Side-chain requirements for an antibody Fv against YaaA

The site on YaaA, an S4 domain-containing protein from Paenibacillus, posed a mixed chemical problem. Lysine, arginine and aspartate side chains lay among hydrophobic residues and glycines, so a binder had to accommodate charge, nonpolar surface and exposed backbone close together. All structures and binding effects described here were predicted by computation, and none was measured in the laboratory.

Target sequence: MKKILIHSGYIKLDQFLKLSDCVSTGGMAKALLQEGHVLVNGEMEERRGRKLYPGDQVEVKDEGVFEVEGGGVKE

Starting Fv: VH: EVQLVQSGAEVKKPGSSVKVSCKASGYTSTGATMHWVRQAPGQGLEWIGEIMPDYDHTKYNQKFKDRATLTVDKSTSTAYMELSSLRSEDTAVYYCARHVEGESDEVEDVWGQGTLVTVSS VL: DIQMTQSPSSVSASVGDRVTITCKASQSISIYLAWYQQKPGKSPKLLIYKANTLLSGVPSRFSDSGSGTDFTLTISSLQPEDFATYFCQQHVSIPFTFGGGTKVEIK

A model of the two together, with the target as the first chain:
Amino acid sequence: MKKILIHSGYIKLDQFLKLSDCVSTGGMAKALLQEGHVLVNGEMEERRGRKLYPGDQVEVKDEGVFEVEGGGVKE
Amino acid sequence: EVQLVQSGAEVKKPGSSVKVSCKASGYTSTGATMHWVRQAPGQGLEWIGEIMPDYDHTKYNQKFKDRATLTVDKSTSTAYMELSSLRSEDTAVYYCARHVEGESDEVEDVWGQGTLVTVSS
Amino acid sequence: DIQMTQSPSSVSASVGDRVTITCKASQSISIYLAWYQQKPGKSPKLLIYKANTLLSGVPSRFSDSGSGTDFTLTISSLQPEDFATYFCQQHVSIPFTFGGGTKVEIK
């Protein structure tokens, strides 16, 4: 399981998939989500704008499990 | 109607550094990515890197990883690209480009006017 | 790095001609290819985003086709404002590489 540090209070799911190098663009993230290849905290998620907070876990088919890690809050 | 205005042309000596600014005017949305691309005279386009300002996250073309630094000053809506250890082959027009993908597959892609950086002895 | 090979490097054409530009990737990029137009002294302008996204203000005479490694940009009836250099770009993996460009010139 890989931990992905964010410097904000949350990150949108499509941006998280980019940050974790699972996709290169938001459009690729949307395709991955619509195909049912992404689980958030064990549940299938189709919304690219789903907010993720520190401690949330994202499972991506054929990529593994990624955890949102808080390093500090940027506002 | 976001506009990107870049800093003016620069003439630099080999071994020095250049810092190009790219100021965004108008309303900026979250989820934007700022890309930096260069074009040598009479040549094609070369991607330097990107920054996701909301997450302070950068990705670099490995070719530039040791010499390029991308930053953003959010208080002034200004992105910066610094290139160090300049060589004559770094002579190019440097562009910033702001890319936003909306939730309905809307794409906003706006480019700055370009900044000529000339590296000569 | 994914290599983007664009052809032809230039084409001479007349107003009203159909122009086809090709772009080949060294490995599959699925549908994630963009097309840009660049006029002399100007910054590039995104025309077509491969998610079937024609940017606002881009005329319908521009279209693209392809997936995987082989892509085309077509201008169905060339207009005076279309004389420019066209670049493809893949956006699957960094670095997001461009094709070498195709200059469309007045015959």
């Amino acid at each position: 399981m890989k931990k992905i540090l964010i410097h904000s209070g949350y990150i949108k799911l499509d941006q998280f998939l980019k940050l974790s190098d699972c996709v290169s663009t938001g459009g690729m993230a949307k395709a991955l989500l619509q195909e049912g290849h992404v689980l958030v905290n064990g549940e299938m998620e189709e919304r690219r704008g789903r907010k993720l907070y520190p401690g949330d876990q994202v499972e991506v088919k054929d990529e593994g499990v990624f955890e949102v890690e808080g390093g500090g809050v940027k506002e | 109607e976001v506009q990107l205005v870049q800093s003016g042309a620069e003439v630099k000596k080999p071994g020095s550094s250049v810092k190009v600014s790219c100021k965004a005017s108008g309303y900026t949305s979250t989820g934007a990515t700022m890309h930096w691309v260069r074009q040598a005279p009479g040549q094609g386009l070369e991607w330097i890197g990107e920054i996701m300002p909301d997450y302070d996250h950068t990705k670099y073309n490995q070719k530039f990883k040791d010499r390029a630094t991308l930053t953003v000053d959010k208080s002034t809506s200004t992105a910066y690209m610094e290139l160090s250890s300049l060589r004559s082959e770094d002579t190019a027009v440097y562009y910033c480009a702001r890319h936003v993908e909306g939730e309905s597959d809307e794409v906003e892609d706006v480019w700055g006017q370009g900044t000529l950086v000339t590296v000569s002895s | 790095d994914i290599q983007m090979t664009q052809s032809p490097s230039s084409v001479s054409a007349s107003v009203g001609d159909r122009v086809t530009i090709t772009c080949k990737a060294s490995q599959s990029i699925s549908i994630y290819l963009a097309w840009y137009q660049q006029k002399p002294g100007k910054s590039p302008k995104l025309l077509i985003y491969k998610a079937n996204t024609l940017l606002s203000g881009v005329p319908s005479r521009f279209s693209d086709s392809g997936s995987g490694t082989d892509f085309t940009l077509t201008i169905s009836s060339l207009q005076p404002e279309d004389f420019a250099t066209y670049f493809c770009q893949q956006h699957v993996s960094i670095p997001f590489t461009f094709g070498g460009g195709t200059k469309v010139e007045i015959k």

Residues are numbered sequentially along each chain. Binder residues carry the prefix VH or VL, and unprefixed residues belong to the target. The starting Fv served as the initial running best.

The first candidate, VH M52->Q + VH Y55->V, scored below the starting Fv. VH M52 had rested against Q15, and the VH Y55 ring against I11 and Q15. The variant could not be placed reliably on the target. Loss of nonpolar surface in CDR-H2 was a plausible cause, although the two substitutions could not be separated.

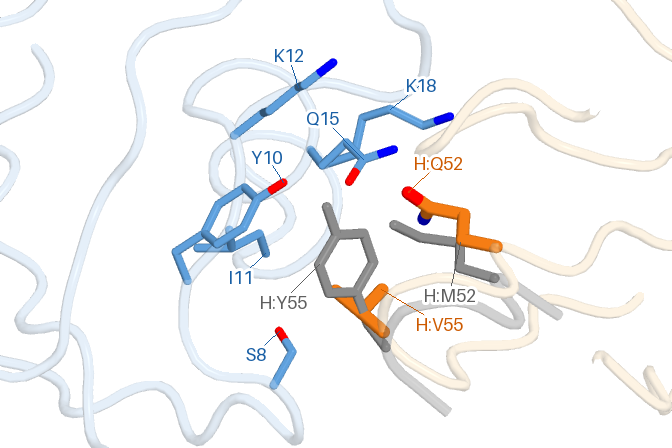
VH M52->Q + VH Y55->V near target I11, Q15 and K18, with old side chains in gray, new ones in orange and target residues in blue. Throughout, dashed lines are the polar contacts of just the one model drawn; the text counts only contacts that most of the models share.

With VH Y55->L + VH K59->V, predicted affinity decreased. The pair removed both the ring beside I11 and a lysine that had formed a salt bridge with D21 and a hydrogen bond to the K18 backbone. No dependable binding geometry emerged, but a valine side chain could have supplied neither polar interaction.

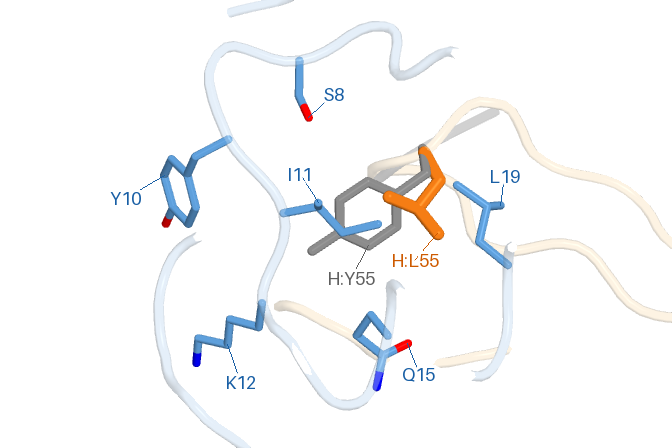
VH Y55->L, laid onto the earlier design's pose, near target I11, Q15 and L19.

VH G102->Y was predicted to be tolerated, scoring about level with the running best, and was not retained. Glycine and tyrosine alike only grazed R48, suggesting that this CDR-H3 position had room for a ring but offered it little to engage.

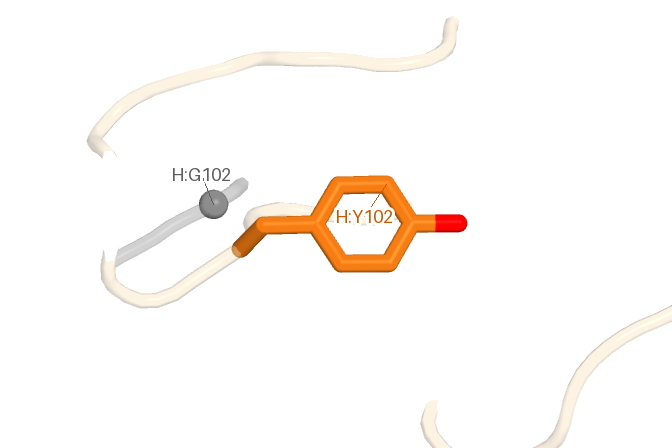
VH G102->Y, with no target residue close enough to be drawn.

VH T33->V left predicted affinity essentially unchanged and was not carried forward. Threonine had hydrogen-bonded to K18, whereas valine, similar in shape but lacking the hydroxyl, made only marginal contact with it. That bond therefore appeared to contribute little net benefit.

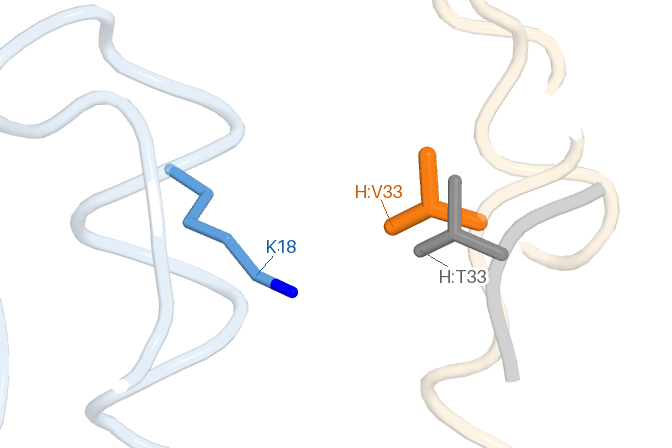
VH T33->V beside target K18.

VL Y32->M was predicted to be advantageous and became the running best. Tyrosine had lain against M28, while methionine reached both M28 and G27. A flexible, unbranched side chain may have followed this helical surface more closely than a rigid ring, particularly where glycine left the backbone accessible.

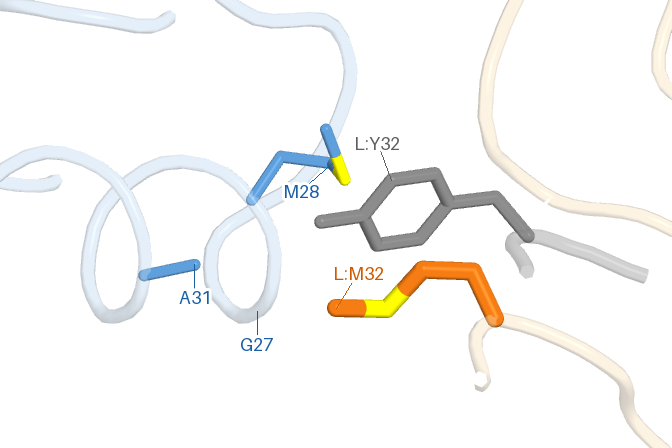
VL Y32->M beside target G27, M28 and A31.

On that background, VH G102->Y + VH E103->D increased predicted affinity, and both substitutions were kept. VH Y102 remained at the fringe of R48, and VH D103 preserved the salt bridge that glutamate had made with K12. Elsewhere, VL V92 gained contact with M28. The shorter acid may have held the bridge with less loss of flexibility, but it was never tested alone, and the tyrosine's earlier neutral result came from a different background.

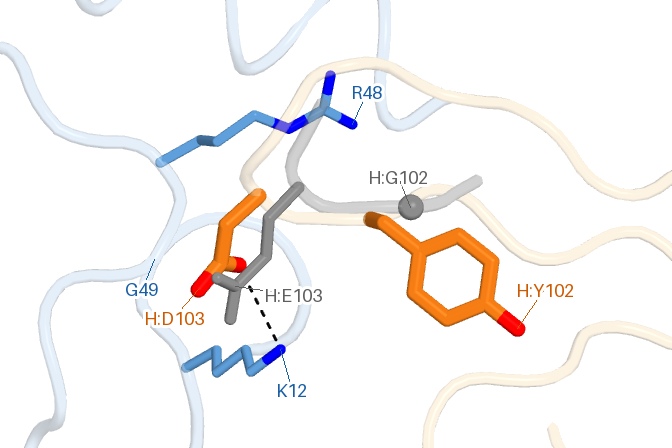
VH G102->Y + VH E103->D near target K12, R48 and G49.

The candidate VH K59->Y + VH D105->Q scored far below the running best. VH K59 had paired with D21 and, in this design, hydrogen-bonded to the V23 backbone, while VH D105 had formed salt bridges with K30 and R48. The variant's position on the target was uncertain. Neutralizing both residues probably removed important charge complementarity, though the share due to each was unknown.

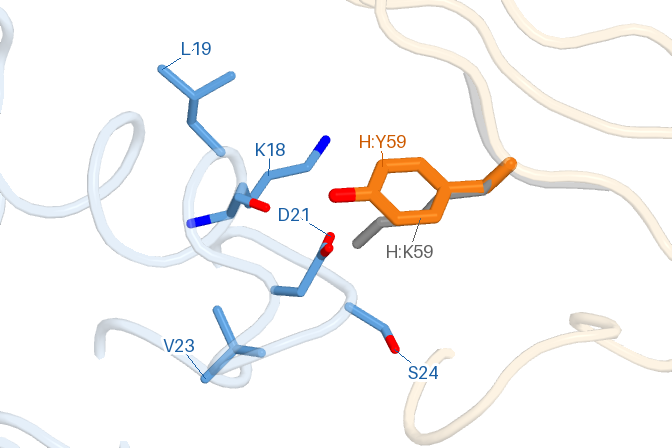
VH K59->Y, laid onto the earlier design's pose, near target K18, D21 and V23.

VL V92->A + VL F96->D was predicted to be severely damaging. In the running best, VL V92 had contacted M28, and VL F96 had covered S24 and T25. No trustworthy model of the new complex was obtained. Shrinking both side chains presumably reduced packing, and a carboxylate in place of the ring may have been costly to remove from water.

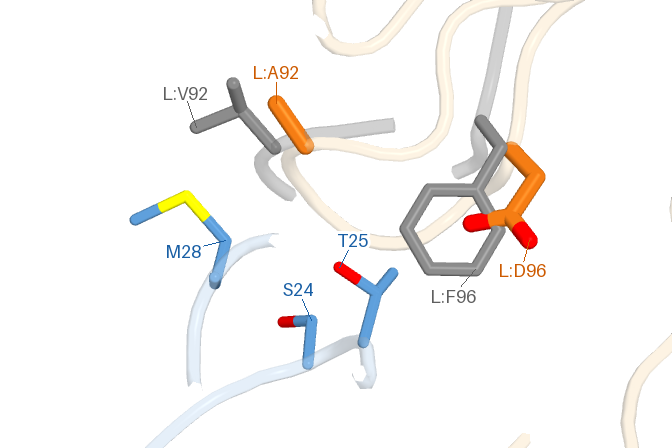
VL V92->A + VL F96->D near target S24, T25 and M28.

For VH M52->L + VH D103->E + VL F96->E, predicted affinity was lower. VH L52 maintained contact with K18, but VH E103 exchanged the K12 salt bridge for one with R47 and lay against G49. VL E96 retained contact with T25 but not S24. The backbones of VH G31 and VH A32 gained hydrogen bonds to Q15, and VH Y55 reached H7. Meanwhile, packing was lost between VH E101 and G26, VH D105 and K30, and VL M32 and M28. The gains apparently failed to offset these losses, and no single substitution could be blamed.

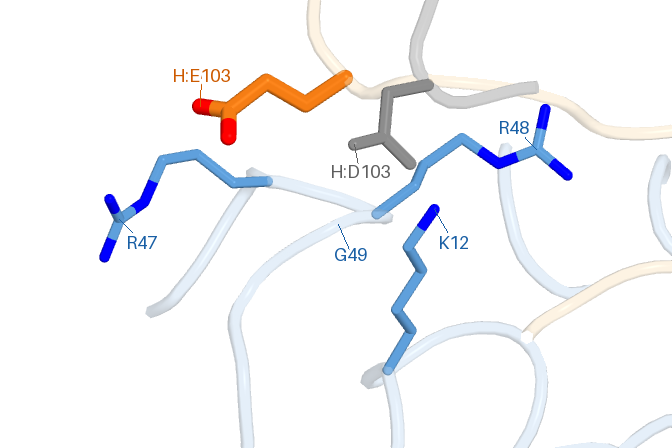
VH D103->E near target K12, R47, R48 and G49.

VH G31->H scored below the running best. Glycine had only brushed Q15, and histidine instead settled against K12. The VL V92 backbone gained a hydrogen bond to S24, while VH H57 lost its hydrogen bond to D21. That loss, or a poor match between histidine and the positively charged lysine, may have outweighed the added contacts.

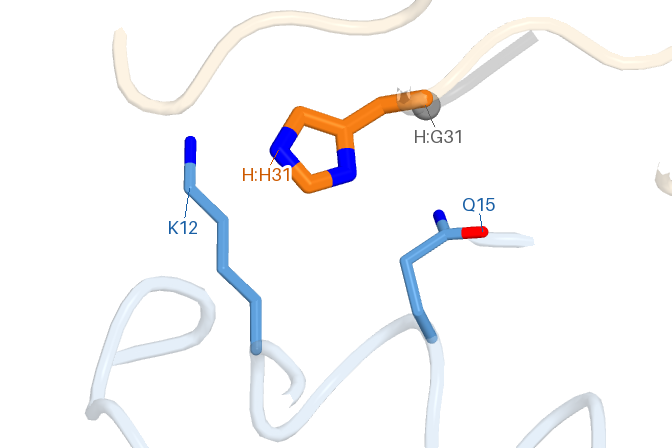
VH G31->H beside target K12 and Q15.

After VL V92->I, predicted affinity decreased. Isoleucine preserved the contact with M28, and its backbone added a hydrogen bond to S24, so the contacts did not explain the result.

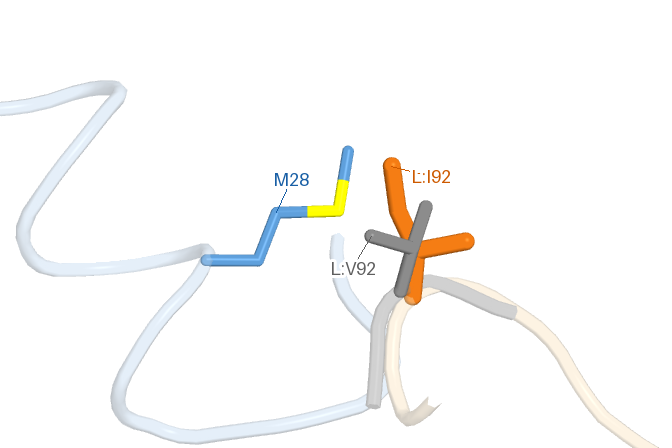
VL V92->I beside target M28.

With VH K59->D alone, predicted affinity was far lower. The substitution removed the amine that had engaged D21 and the V23 backbone, and the Fv no longer adopted a well-defined position. An aspartate facing D21 would be expected to turn attraction into repulsion. Together with the earlier candidates carrying valine or tyrosine here, this suggested a preference for positive charge.

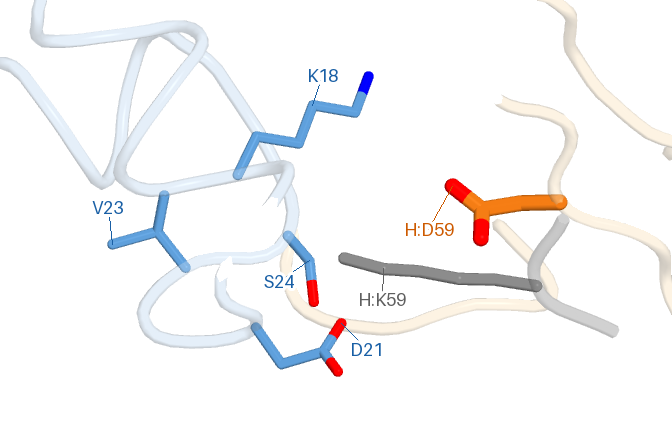
VH K59->D near target K18, D21, V23 and S24.

The combination VL Y49->T + VL I94->L + VL F96->T was predicted to be strongly damaging. Framework residue VL Y49 had only skirted T25 and G27, as VL I94 had S24, whereas VL F96 had sat directly against S24 and T25. The new contacts could not be assigned with confidence. Loss of the phenylalanine was a reasonable suspect, since its earlier replacements had also accompanied declines, but it was never changed alone.

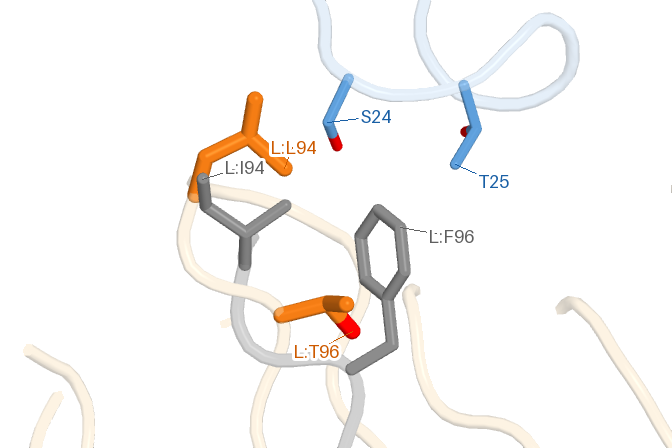
VL I94->L + VL F96->T near target S24 and T25.

VH H57->L + VL M32->F + VL V92->F sharply decreased predicted affinity. VH H57 had contacted L19 and made a hydrogen bond to D21 that a leucine side chain could not reproduce. VL M32 and VL V92 had both met M28, so placing rigid rings at both positions may have crowded it. Neither explanation could be checked, because the modelled complex was unreliable.

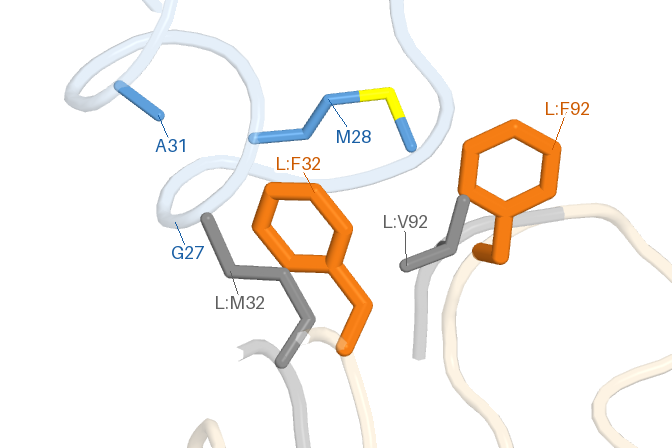
VL M32->F + VL V92->F near target G27, M28 and A31.

VH G31->N + VH P53->V + VH Y55->W scored far above the running best and replaced it. VH N31 packed against Q15, which glycine had scarcely reached. VH W55 lay against I6 and I11, where tyrosine had contacted I11 and L19. Neither VH P53 nor VH V53 touched the target consistently, although removing proline could have altered the loop. The broad indole plausibly suited the isoleucine patch, and the small amide the polar Q15, but the gain could be credited only to the combination.

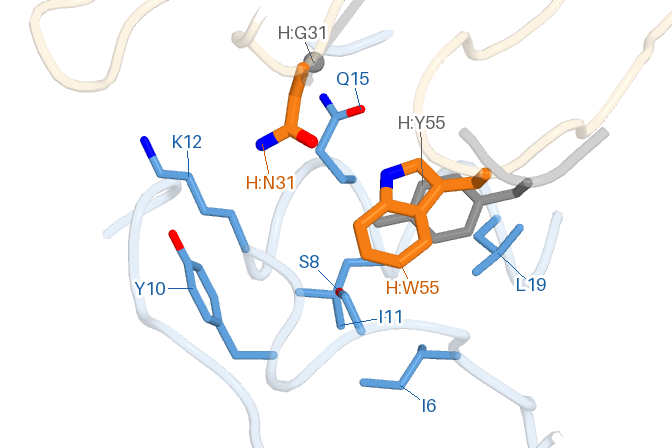
VH G31->N + VH Y55->W near target I6, I11, Q15 and L19.

This candidate was the best design overall, carrying VH G31->N + VH P53->V + VH Y55->W + VH G102->Y + VH E103->D + VL Y32->M. Its predicted affinity was far higher than that of the starting Fv, and its interface was modelled with moderate confidence.

Final Fv: VH: EVQLVQSGAEVKKPGSSVKVSCKASGYTSTNATMHWVRQAPGQGLEWIGEIMVDWDHTKYNQKFKDRATLTVDKSTSTAYMELSSLRSEDTAVYYCARHVEYDSDEVEDVWGQGTLVTVSS VL: DIQMTQSPSSVSASVGDRVTITCKASQSISIMLAWYQQKPGKSPKLLIYKANTLLSGVPSRFSDSGSGTDFTLTISSLQPEDFATYFCQQHVSIPFTFGGGTKVEIK

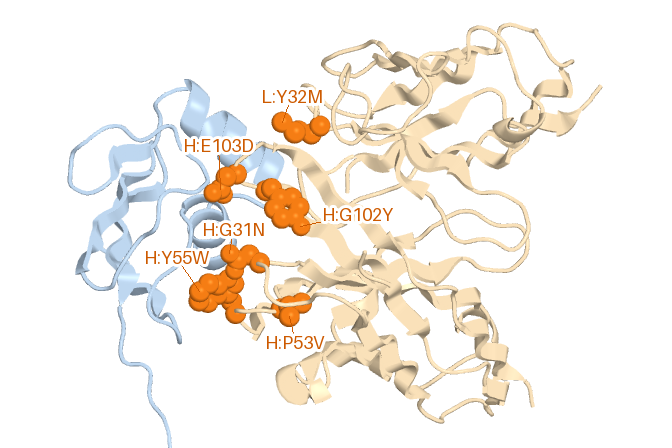
The whole final complex, with the target in pale blue, the binder in pale orange and side chains that differ from the start as orange spheres.

Taken together, the predictions favored a binder that matched the target's charges locally. The clearest case was lysine at VH 59, opposite D21. Acids served the basic residues in the final model, with VH E50 facing K18, VH E101 facing R48, VH D103 facing K12, and VH D105 facing K30 and R48, although their individual contributions were not isolated. VL K50 remained close to the like-charged K30, a possible liability that went untested.

For packing, the predictions favored flexible methionine at VL 32 against G27 and M28, and valine over isoleucine at VL 92. Evidence from combined substitutions also supported a large aromatic at VH 55 over I6 and I11, phenylalanine at VL 96 over S24 and T25, and asparagine at VH 31 beside Q15, with VH M52 and VH H57 retained around L19. The changes to avoid were an acid at VH 59 and histidine at VH 31 and, less certainly, a neutral residue at VH 59 or VH 105, loss of the ring at VH 55 or VL 96, and added bulk around M28.